Scientist: The target is a flagellar protein from Priestia koreensis, possibly just one domain of it, and the binder is an 82-residue minibinder.

Target sequence: MSEVANCPSCNQLFMKTAFRSMCDSCRKEEDRQFDLVYSFMRKRENRMATSHQITDATGVTEEMIFRFVKQGRLQITKFPNLGYPCDQCGALISQGKICDGCRNSLQRDLTSLADQEKKEESRRSNRGAYHTKNFNES

Starting binder: RSRLLQQILQLVQQGLQAVQAGMQGLEEDEDDDVDRMFYEHYRNFLQEVRQGVEQIEDEEELRVVLDLVRDYRRRFRRLVRQ

This is the structural model for those sequences.
């Protein structure tokens, strides 16, 4: 169950277990920063704060706040003006790794590639093989 | 090993009871779902510990888990009282 891994935050080696996914030092610091953000945001007047406003109030970086949103510790349904950047274009999103626009672009590219592969296979089949040979194999 | 495991499970049980009581209070609280989100994260953590801790044979790993549960309990109590 346990294994040596690199801490995702500081890249130092640590013993990863079912209950430890980063080194203790980084975990404690992340928890401290989360508690600051939570204490600020649980007040109704701060519920609509942006990441920038939270940073100004707490000292927690916007990157760390984006991380909390990505982890699901801060939910956009409860904090509507938060989000984290799309890995492709940087637009703020509330789920996944890329926004719908980038996902649709990627899916179009994959469909186009699949269509090109079908055309290439069809051309090879028509060109290279005597037609009846391929049809006889089931 | 047995004593560490029993200490962890006792703290987990106490924590789950505190979460259940606190979530009932949230139904009466006007501040809505933010505190519920925090309670649910703590509950999920405690449930994961309860389900997984019996597979841990190494005493040092159990001490890490015990410290983690104690830290979370301390943080939970502090945040809930605000």
């Amino acid at each position: 169950m346990s294994e040596v891994a690199n801490c995702p935050s500081c890249n130092q080696l640590f013993m990863k277990t079912a209950f430890r996914s980063m080194c203790d030092s980084c975990r404690k610091e992340e928890d401290r920063q989360f508690d600051l953000v939570y204490s600020f945001m649980r007040k109704r007047e701060n519920r609509m704060a942006t990441s920038h406003q939270i940073t100004d109030a707490t000292g927690v970086t916007e990157e760390m706040i984006f991380r909390f949103v990505k982890q699901g510790r801060l939910q956009i349904t409860k904090f509507p003006n938060l989000g984290y950047p799309c890995d492709q274009c940087g637009a703020l999103i509330s789920q996944g790794k890329i926004c719908d626009g980038c996902r649709n672009s990627l899916q179009r590219d994959l469909t186009s590639l699949a269509d090109q592969e079908k055309k290439e296979e069809s051309r090879r089949s028509n060109r290279g093989a005597y037609h009846t040979k391929n049809f006889n194999e089931s | 090993r047995s004593r560490l495991l029993q200490q962890i499970l006792q703290l987990v049980q106490q924590g789950l009871q505190a979460v259940q009581a606190g979530m009932q209070g949230l139904e009466e609280d006007e501040d809505d779902d933010v505190d519920r989100m925090f309670y649910e994260h703590y509950r999920n953590f405690l449930q994961e510990v309860r389900q997984g801790v019996e597979q841990i044979e190494d005493e040092e790993e159990l001490r890490v888990v015990l410290d983690l549960v104690r830290d979370y309990r301390r943080r939970f109590r502090r945040l809930v009282r605000q």

What does the site look like?

Colleague: It combines helices and loops. The target offers aromatic surfaces at F19, F34, Y38 and F79, positive charges including R27, R42, R44 and R73, and negative charges at D31 and D35. The binder meets it mainly with its second and third helices. All the structures and outcomes here come from computer prediction, with nothing measured in a laboratory.

Scientist: The first trial is V80→P, in the binder's third helix, where valine only grazes target R42. What happens?

Colleague: Predicted affinity is lower than for the starting design, which remains the incumbent. The backbone at P80 hydrogen-bonds to target R42, but binder L79 loses its own such bond, and binder Q82 loses one to target S39. Proline probably distorts the end of the helix.

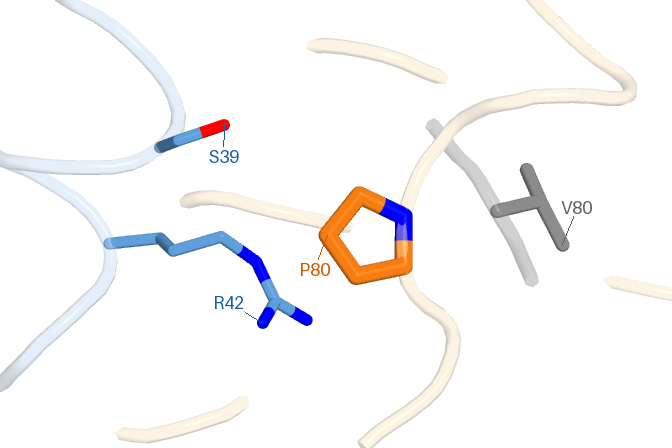
Binder V80→P near target S39 and R42, with the old side chain gray, the new one orange and target residues blue. Throughout, dashed lines are the polar contacts of just the one model drawn; the description keeps to bonds found in a majority of the models.

Scientist: What about F38→N? This phenylalanine in the binder's second helix rests against target Y38.

Colleague: Predicted affinity is far lower, and no reliable binding arrangement emerges. A small polar amide is presumably a poor substitute for a ring lying against another ring.

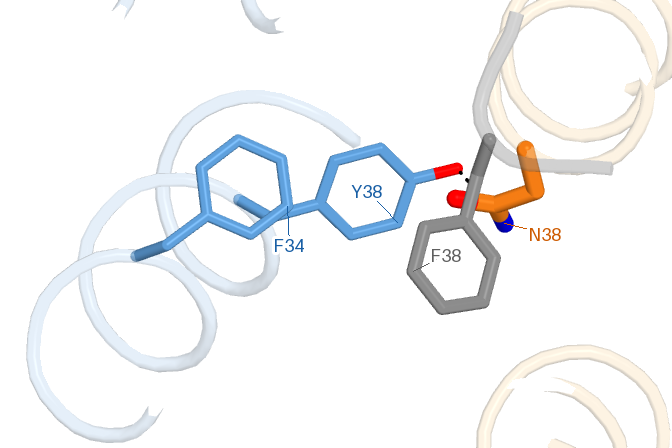
Binder F38→N with target F34 and Y38.

Scientist: Next come D35→W and R75→N together. Binder D35 hydrogen-bonds to target Y38 and forms a salt bridge with target R42. Binder R75 bridges to target D31 and D35.

Colleague: The pair gives much lower predicted affinity, with the binder's placement uncertain. Losing charge pairing on both helices is a plausible cause, though this trial cannot divide the blame.

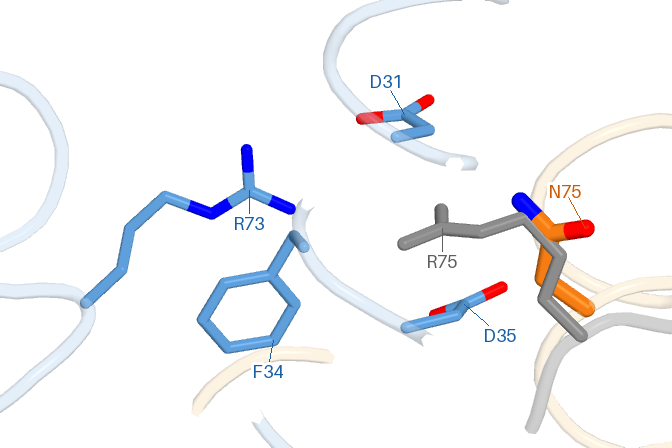
Binder R75→N, one of the two edits, with target D31, F34, D35 and R73.

Scientist: And R1→S, at the binder's N-terminus, where arginine makes no lasting contact with the target?

Colleague: Predicted affinity is higher, so S1 joins the incumbent. The serine makes no lasting contact either. Binder E61 now touches target S2 and hydrogen-bonds to its backbone, but that distant change offers no clear explanation.

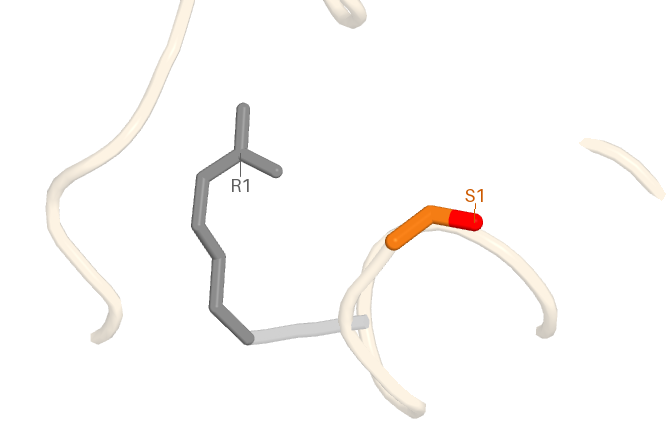
Binder R1→S, with no target residue close enough to show.

Scientist: Q51→D changes a residue in the binder's second helix that also stays clear of the target.

Colleague: Predicted affinity is essentially unchanged, and the incumbent stays. Aspartate finds no partner either. Binder D31 settles against target R44, while binder E61 loses target S2, suggesting that the S2 contact counts for little.

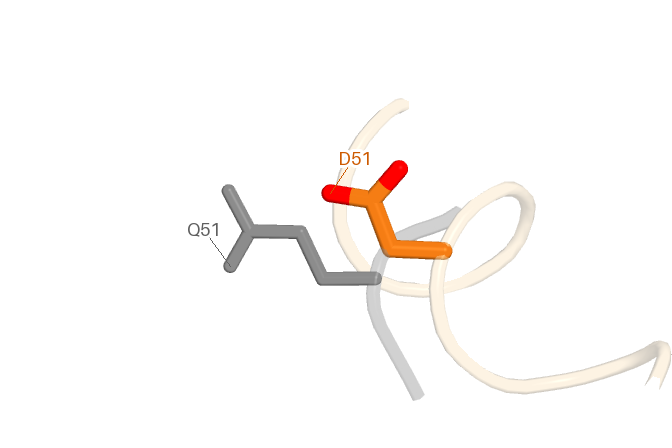
Binder Q51→D, with no target residue nearby.

Scientist: Now E48→Q with L79→F. Binder E48 just brushes target F19. Binder L79, late in the third helix, lies against target D35 and Y38, and its backbone hydrogen-bonds to target R42.

Colleague: This raises predicted affinity, and both edits carry forward. Binder Q48 remains marginal, while F79 keeps the backbone bond and packs against target Y38 and R42. Binder V34 trades packing against target R42 for a backbone hydrogen bond to target Y38. A ring should suit tyrosine and arginine neighbours, but neither edit is tested alone.

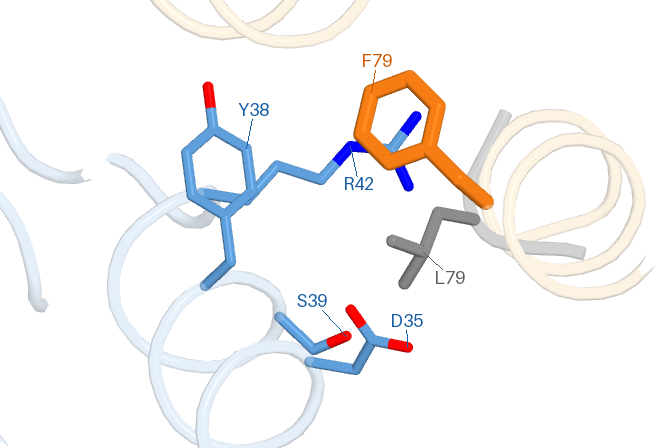
Binder L79→F with target D35, Y38, S39 and R42.

Scientist: How does F79→T fare, replacing that ring beside target Y38 and R42?

Colleague: It comes out lower in predicted affinity. Threonine retains target Y38 and the backbone bond but no longer packs against target R42, and binder Q82 loses its bond to target S39. It is probably too small to cover the same surface.

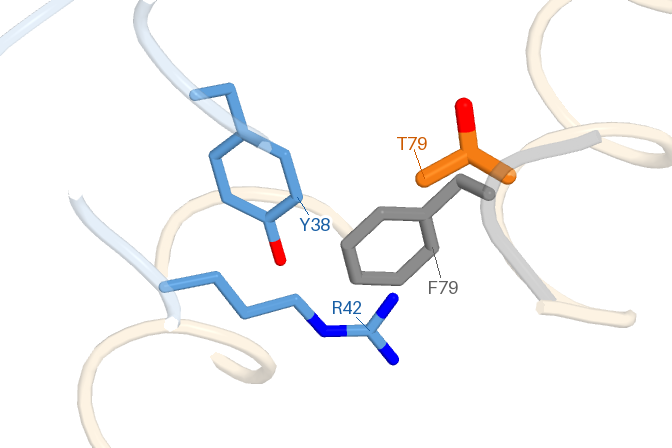
Binder F79→T with target Y38 and R42.

Scientist: Consider V34→F with E61→F. Binder V34 nestles among target Y38, R47 and F79, and binder E61 leans on target T17.

Colleague: Predicted affinity is far lower, and the complex has no dependable arrangement. A ring could overcrowd the valine's space or sit badly beside the target's T17 loop. Either edit, or both, might be responsible.

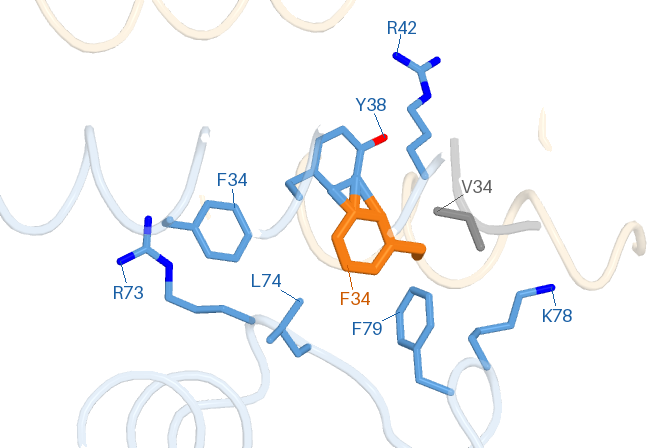
Binder V34→F amid target F34, Y38, R42, R73, L74, K78 and F79.

Scientist: What does D31→W do? Binder D31, in the second helix, forms a salt bridge with target R44.

Colleague: It lowers predicted affinity. Tryptophan finds no stable contact, and although neighbouring binder D32 picks up target R44, that apparently fails to compensate. Negative charge seems better suited to this arginine-rich edge.

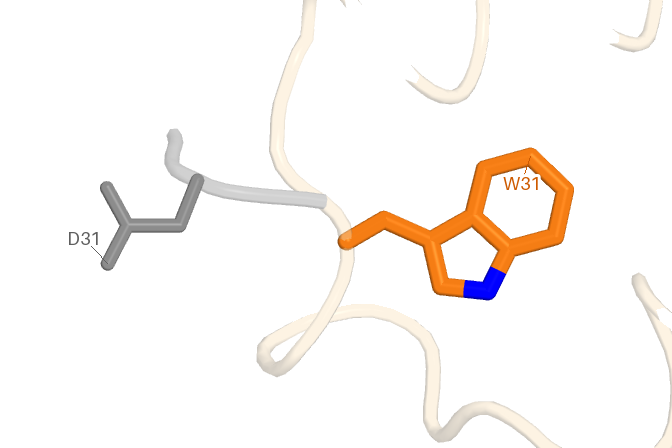
Binder D31→W, with no target residue within drawing range.

Scientist: L68→V shortens a side chain in the binder's third helix that packs against target R27.

Colleague: Predicted affinity is much lower. Valine only skims target F19 and R27. Leucine's extra reach probably matters, and valine's branching next to the backbone also suits helices less well.

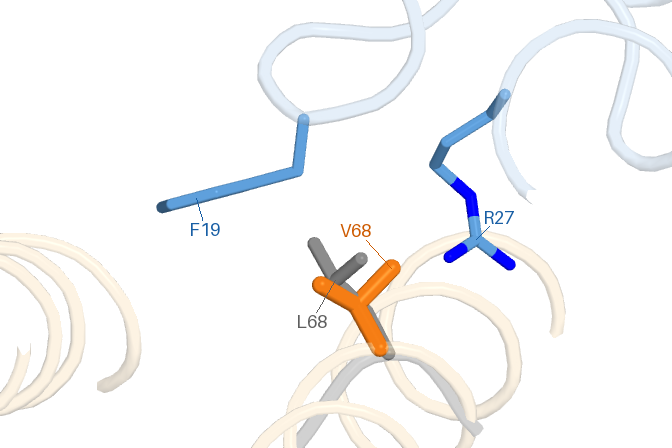
Binder L68→V with target F19 and R27.

Scientist: Then H41→Q, in the binder's second helix. In the incumbent, the histidine hardly reaches target R73.

Colleague: Here predicted affinity is higher, and Q41 enters the incumbent. Glutamine hydrogen-bonds to the backbone of target R73. Binder V34, F38 and L68 also gain packing against target R42, F34 and F19, respectively. The flexible amide may reach a backbone partner that the ring could not, helping both helices settle.

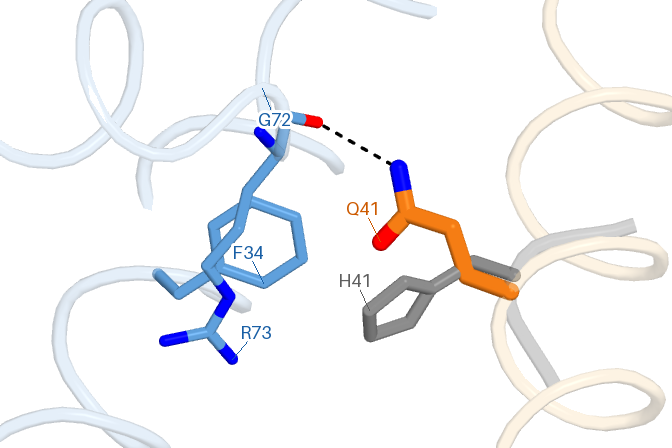
Binder H41→Q with target F34, G72 and R73.

Scientist: What about D71→W, where the binder's aspartate pairs with target R27?

Colleague: The result is far lower predicted affinity. Tryptophan lies against target D31, and binder Y72 gains a hydrogen bond there. But the R27 bridge is gone, as are binder R75's bridge to target D31 and binder F79's backbone bond to target R42. The bulky ring seems to disturb contacts along the third helix.

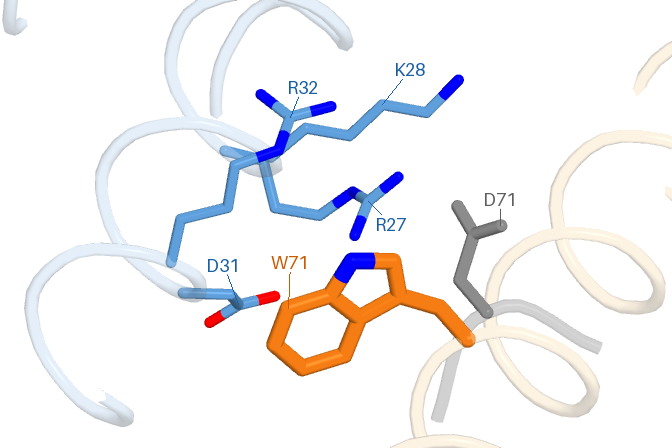
Binder D71→W with target R27, K28, D31 and R32.

Scientist: Now R75→N alone. The binder's arginine packs against and bridges to target D31 and D35, though it lies near the like-charged target R73.

Colleague: Predicted affinity is again far lower. Asparagine scarcely reaches target D31, and binder F79 and Q82 lose their bonds to target R42 and S39, despite new bonds elsewhere. The two salt bridges appear to outweigh any repulsion. This edit could also account for the earlier paired result, leaving binder D35's role unresolved.

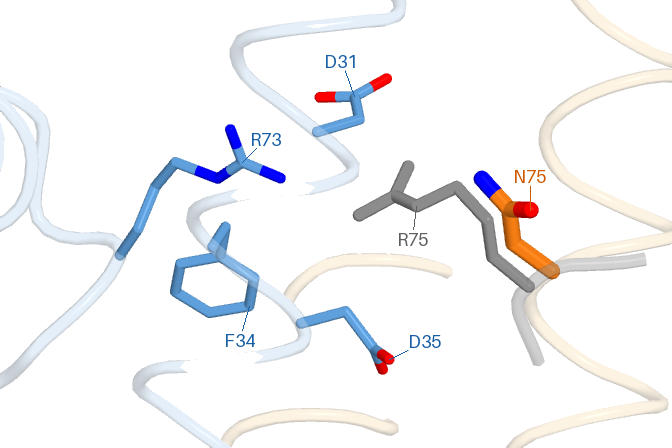
Binder R75→N with target D31, F34, D35 and R73.

Scientist: V53→A trims a valine in the binder's second helix that lightly touches target F19.

Colleague: Predicted affinity holds about level, so the incumbent keeps valine. Alanine has no persistent contact, suggesting that the light touch contributes little.

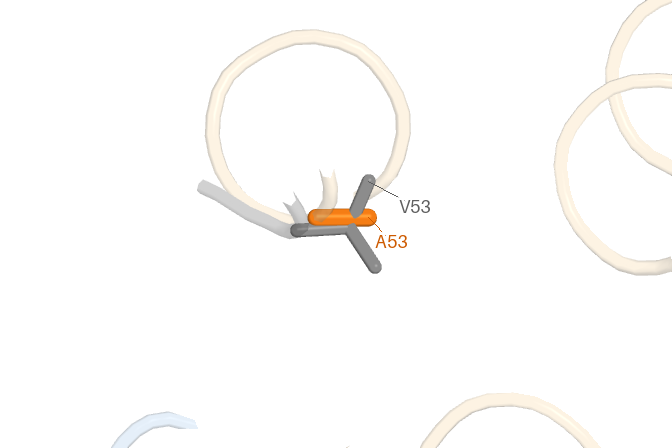
Binder V53→A, with no target residue close enough to appear.

Scientist: And E61→L, replacing the binder glutamate that rests on target T17?

Colleague: That gives much lower predicted affinity, and the binder cannot be placed with confidence. Either the glutamate matters or a bulky hydrophobic group is unwelcome here. The result hints that E61→F contributes to the earlier paired loss.

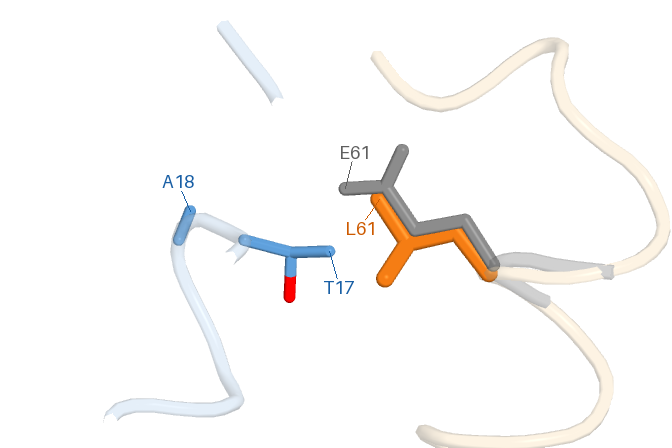
Binder E61→L overlaid on the incumbent's pose, with target T17 and A18.

Scientist: Next are G52→V and F79→Y. Binder G52 is just within reach of target F19, and binder F79 covers target Y38 and R42.

Colleague: Together they yield lower predicted affinity. Binder V52 packs against target F19, but binder V49 loses that contact. Tyrosine keeps the phenylalanine's contacts and adds a hydrogen bond to target R42, while binder D33 gains a bridge to target K78. These contacts don't explain the decline, and neither edit can be singled out.

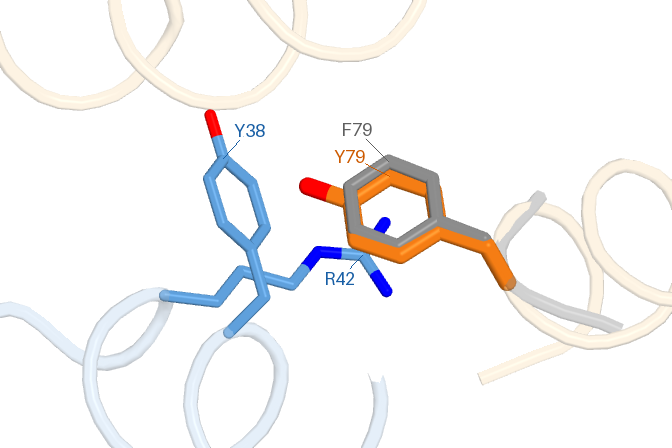
Binder F79→Y with target Y38 and R42.

Scientist: E61→G removes the binder side chain touching target T17 altogether.

Colleague: Predicted affinity is about the same, and the incumbent keeps E61. Glycine makes no steady contact, so touching target T17 looks dispensable. Leucine's problem is therefore more likely the hydrophobic bulk it adds than the glutamate it removes.

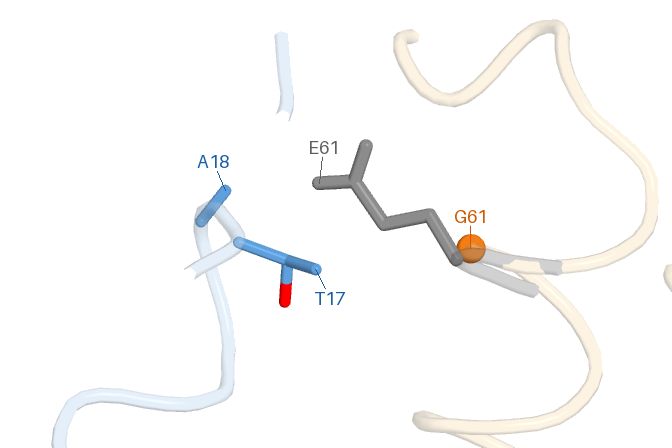
Binder E61→G with target T17 and A18.

Scientist: What of M37→Q with V49→A? Binder M37 lies against target Y38, Q75, K78 and F79, and binder V49 against target F19.

Colleague: There is little change in predicted affinity, and neither edit is kept. Glutamine retains only target Q75, and alanine barely reaches target F19. Both positions appear more tolerant than their contacts suggest, at least in combination.

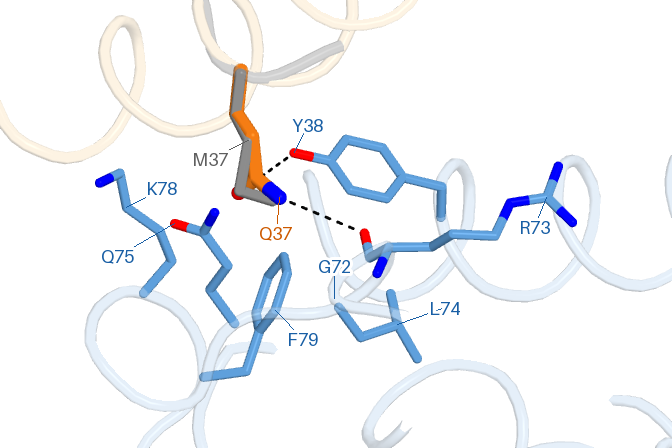
Binder M37→Q with target Y38, G72, R73, L74, Q75, K78 and F79.

Scientist: F79→H puts a smaller, polar ring where the binder's phenylalanine meets target Y38 and R42.

Colleague: Predicted affinity is lower. Histidine hydrogen-bonds to target D35 and keeps target Y38 and the backbone bond, but stops packing against target R42. Binder D31 loses a bridge to target R47, and binder V34 and M37 each lose an interaction with target Y38. As with threonine, a polar group seems not to replace phenylalanine's broad nonpolar face.

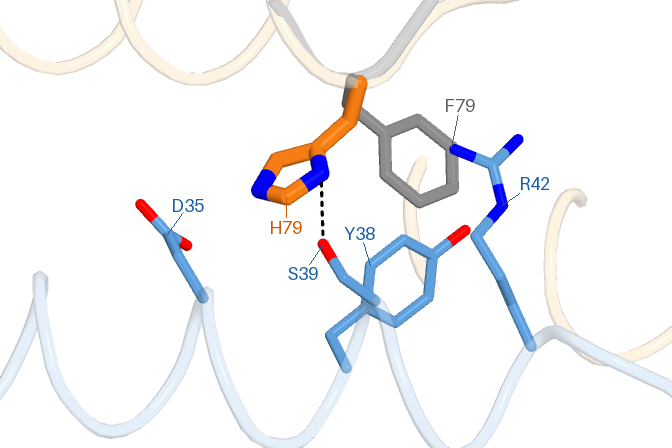
Binder F79→H with target D35, Y38, S39 and R42.

Scientist: Which design is best overall?

Colleague: The incumbent carrying R1→S, H41→Q, E48→Q and L79→F. Its predicted affinity is far higher than the starting design's, and its modelled interface is confident.

Final binder: SSRLLQQILQLVQQGLQAVQAGMQGLEEDEDDDVDRMFYEQYRNFLQQVRQGVEQIEDEEELRVVLDLVRDYRRRFRRFVRQ

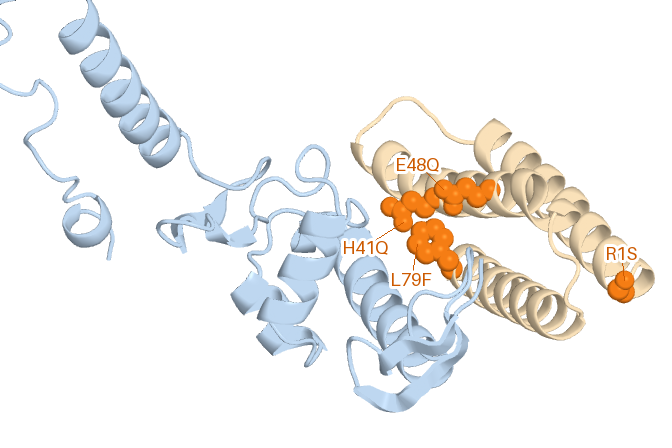
The final complex, with the target pale blue, the binder pale orange and the changed side chains as orange spheres.

Scientist: So what does this target want from a binder?

Colleague: The predictions favor nonpolar packing supported by matched charges. For packing, they favor binder F38 against target F34 and Y38, binder L68 against target F19 and R27, and binder F79 against target Y38 and R42. For charge, they favor binder R75 facing target D31 and D35, binder D71 facing target R27, and binder D31 facing target R44 and R47. Binder Q41 adds an amide that reaches the backbone of target R73. Binder V34 and D35 also sit in the interface, though neither is tested alone.

Binder positions 51 and 53 look tolerant, as do 37 and 49 when changed together. The predictions argue against shrinking the packing residues at 38, 68 and 79, removing the paired charges, placing hydrophobic bulk at 61, or putting proline at 80.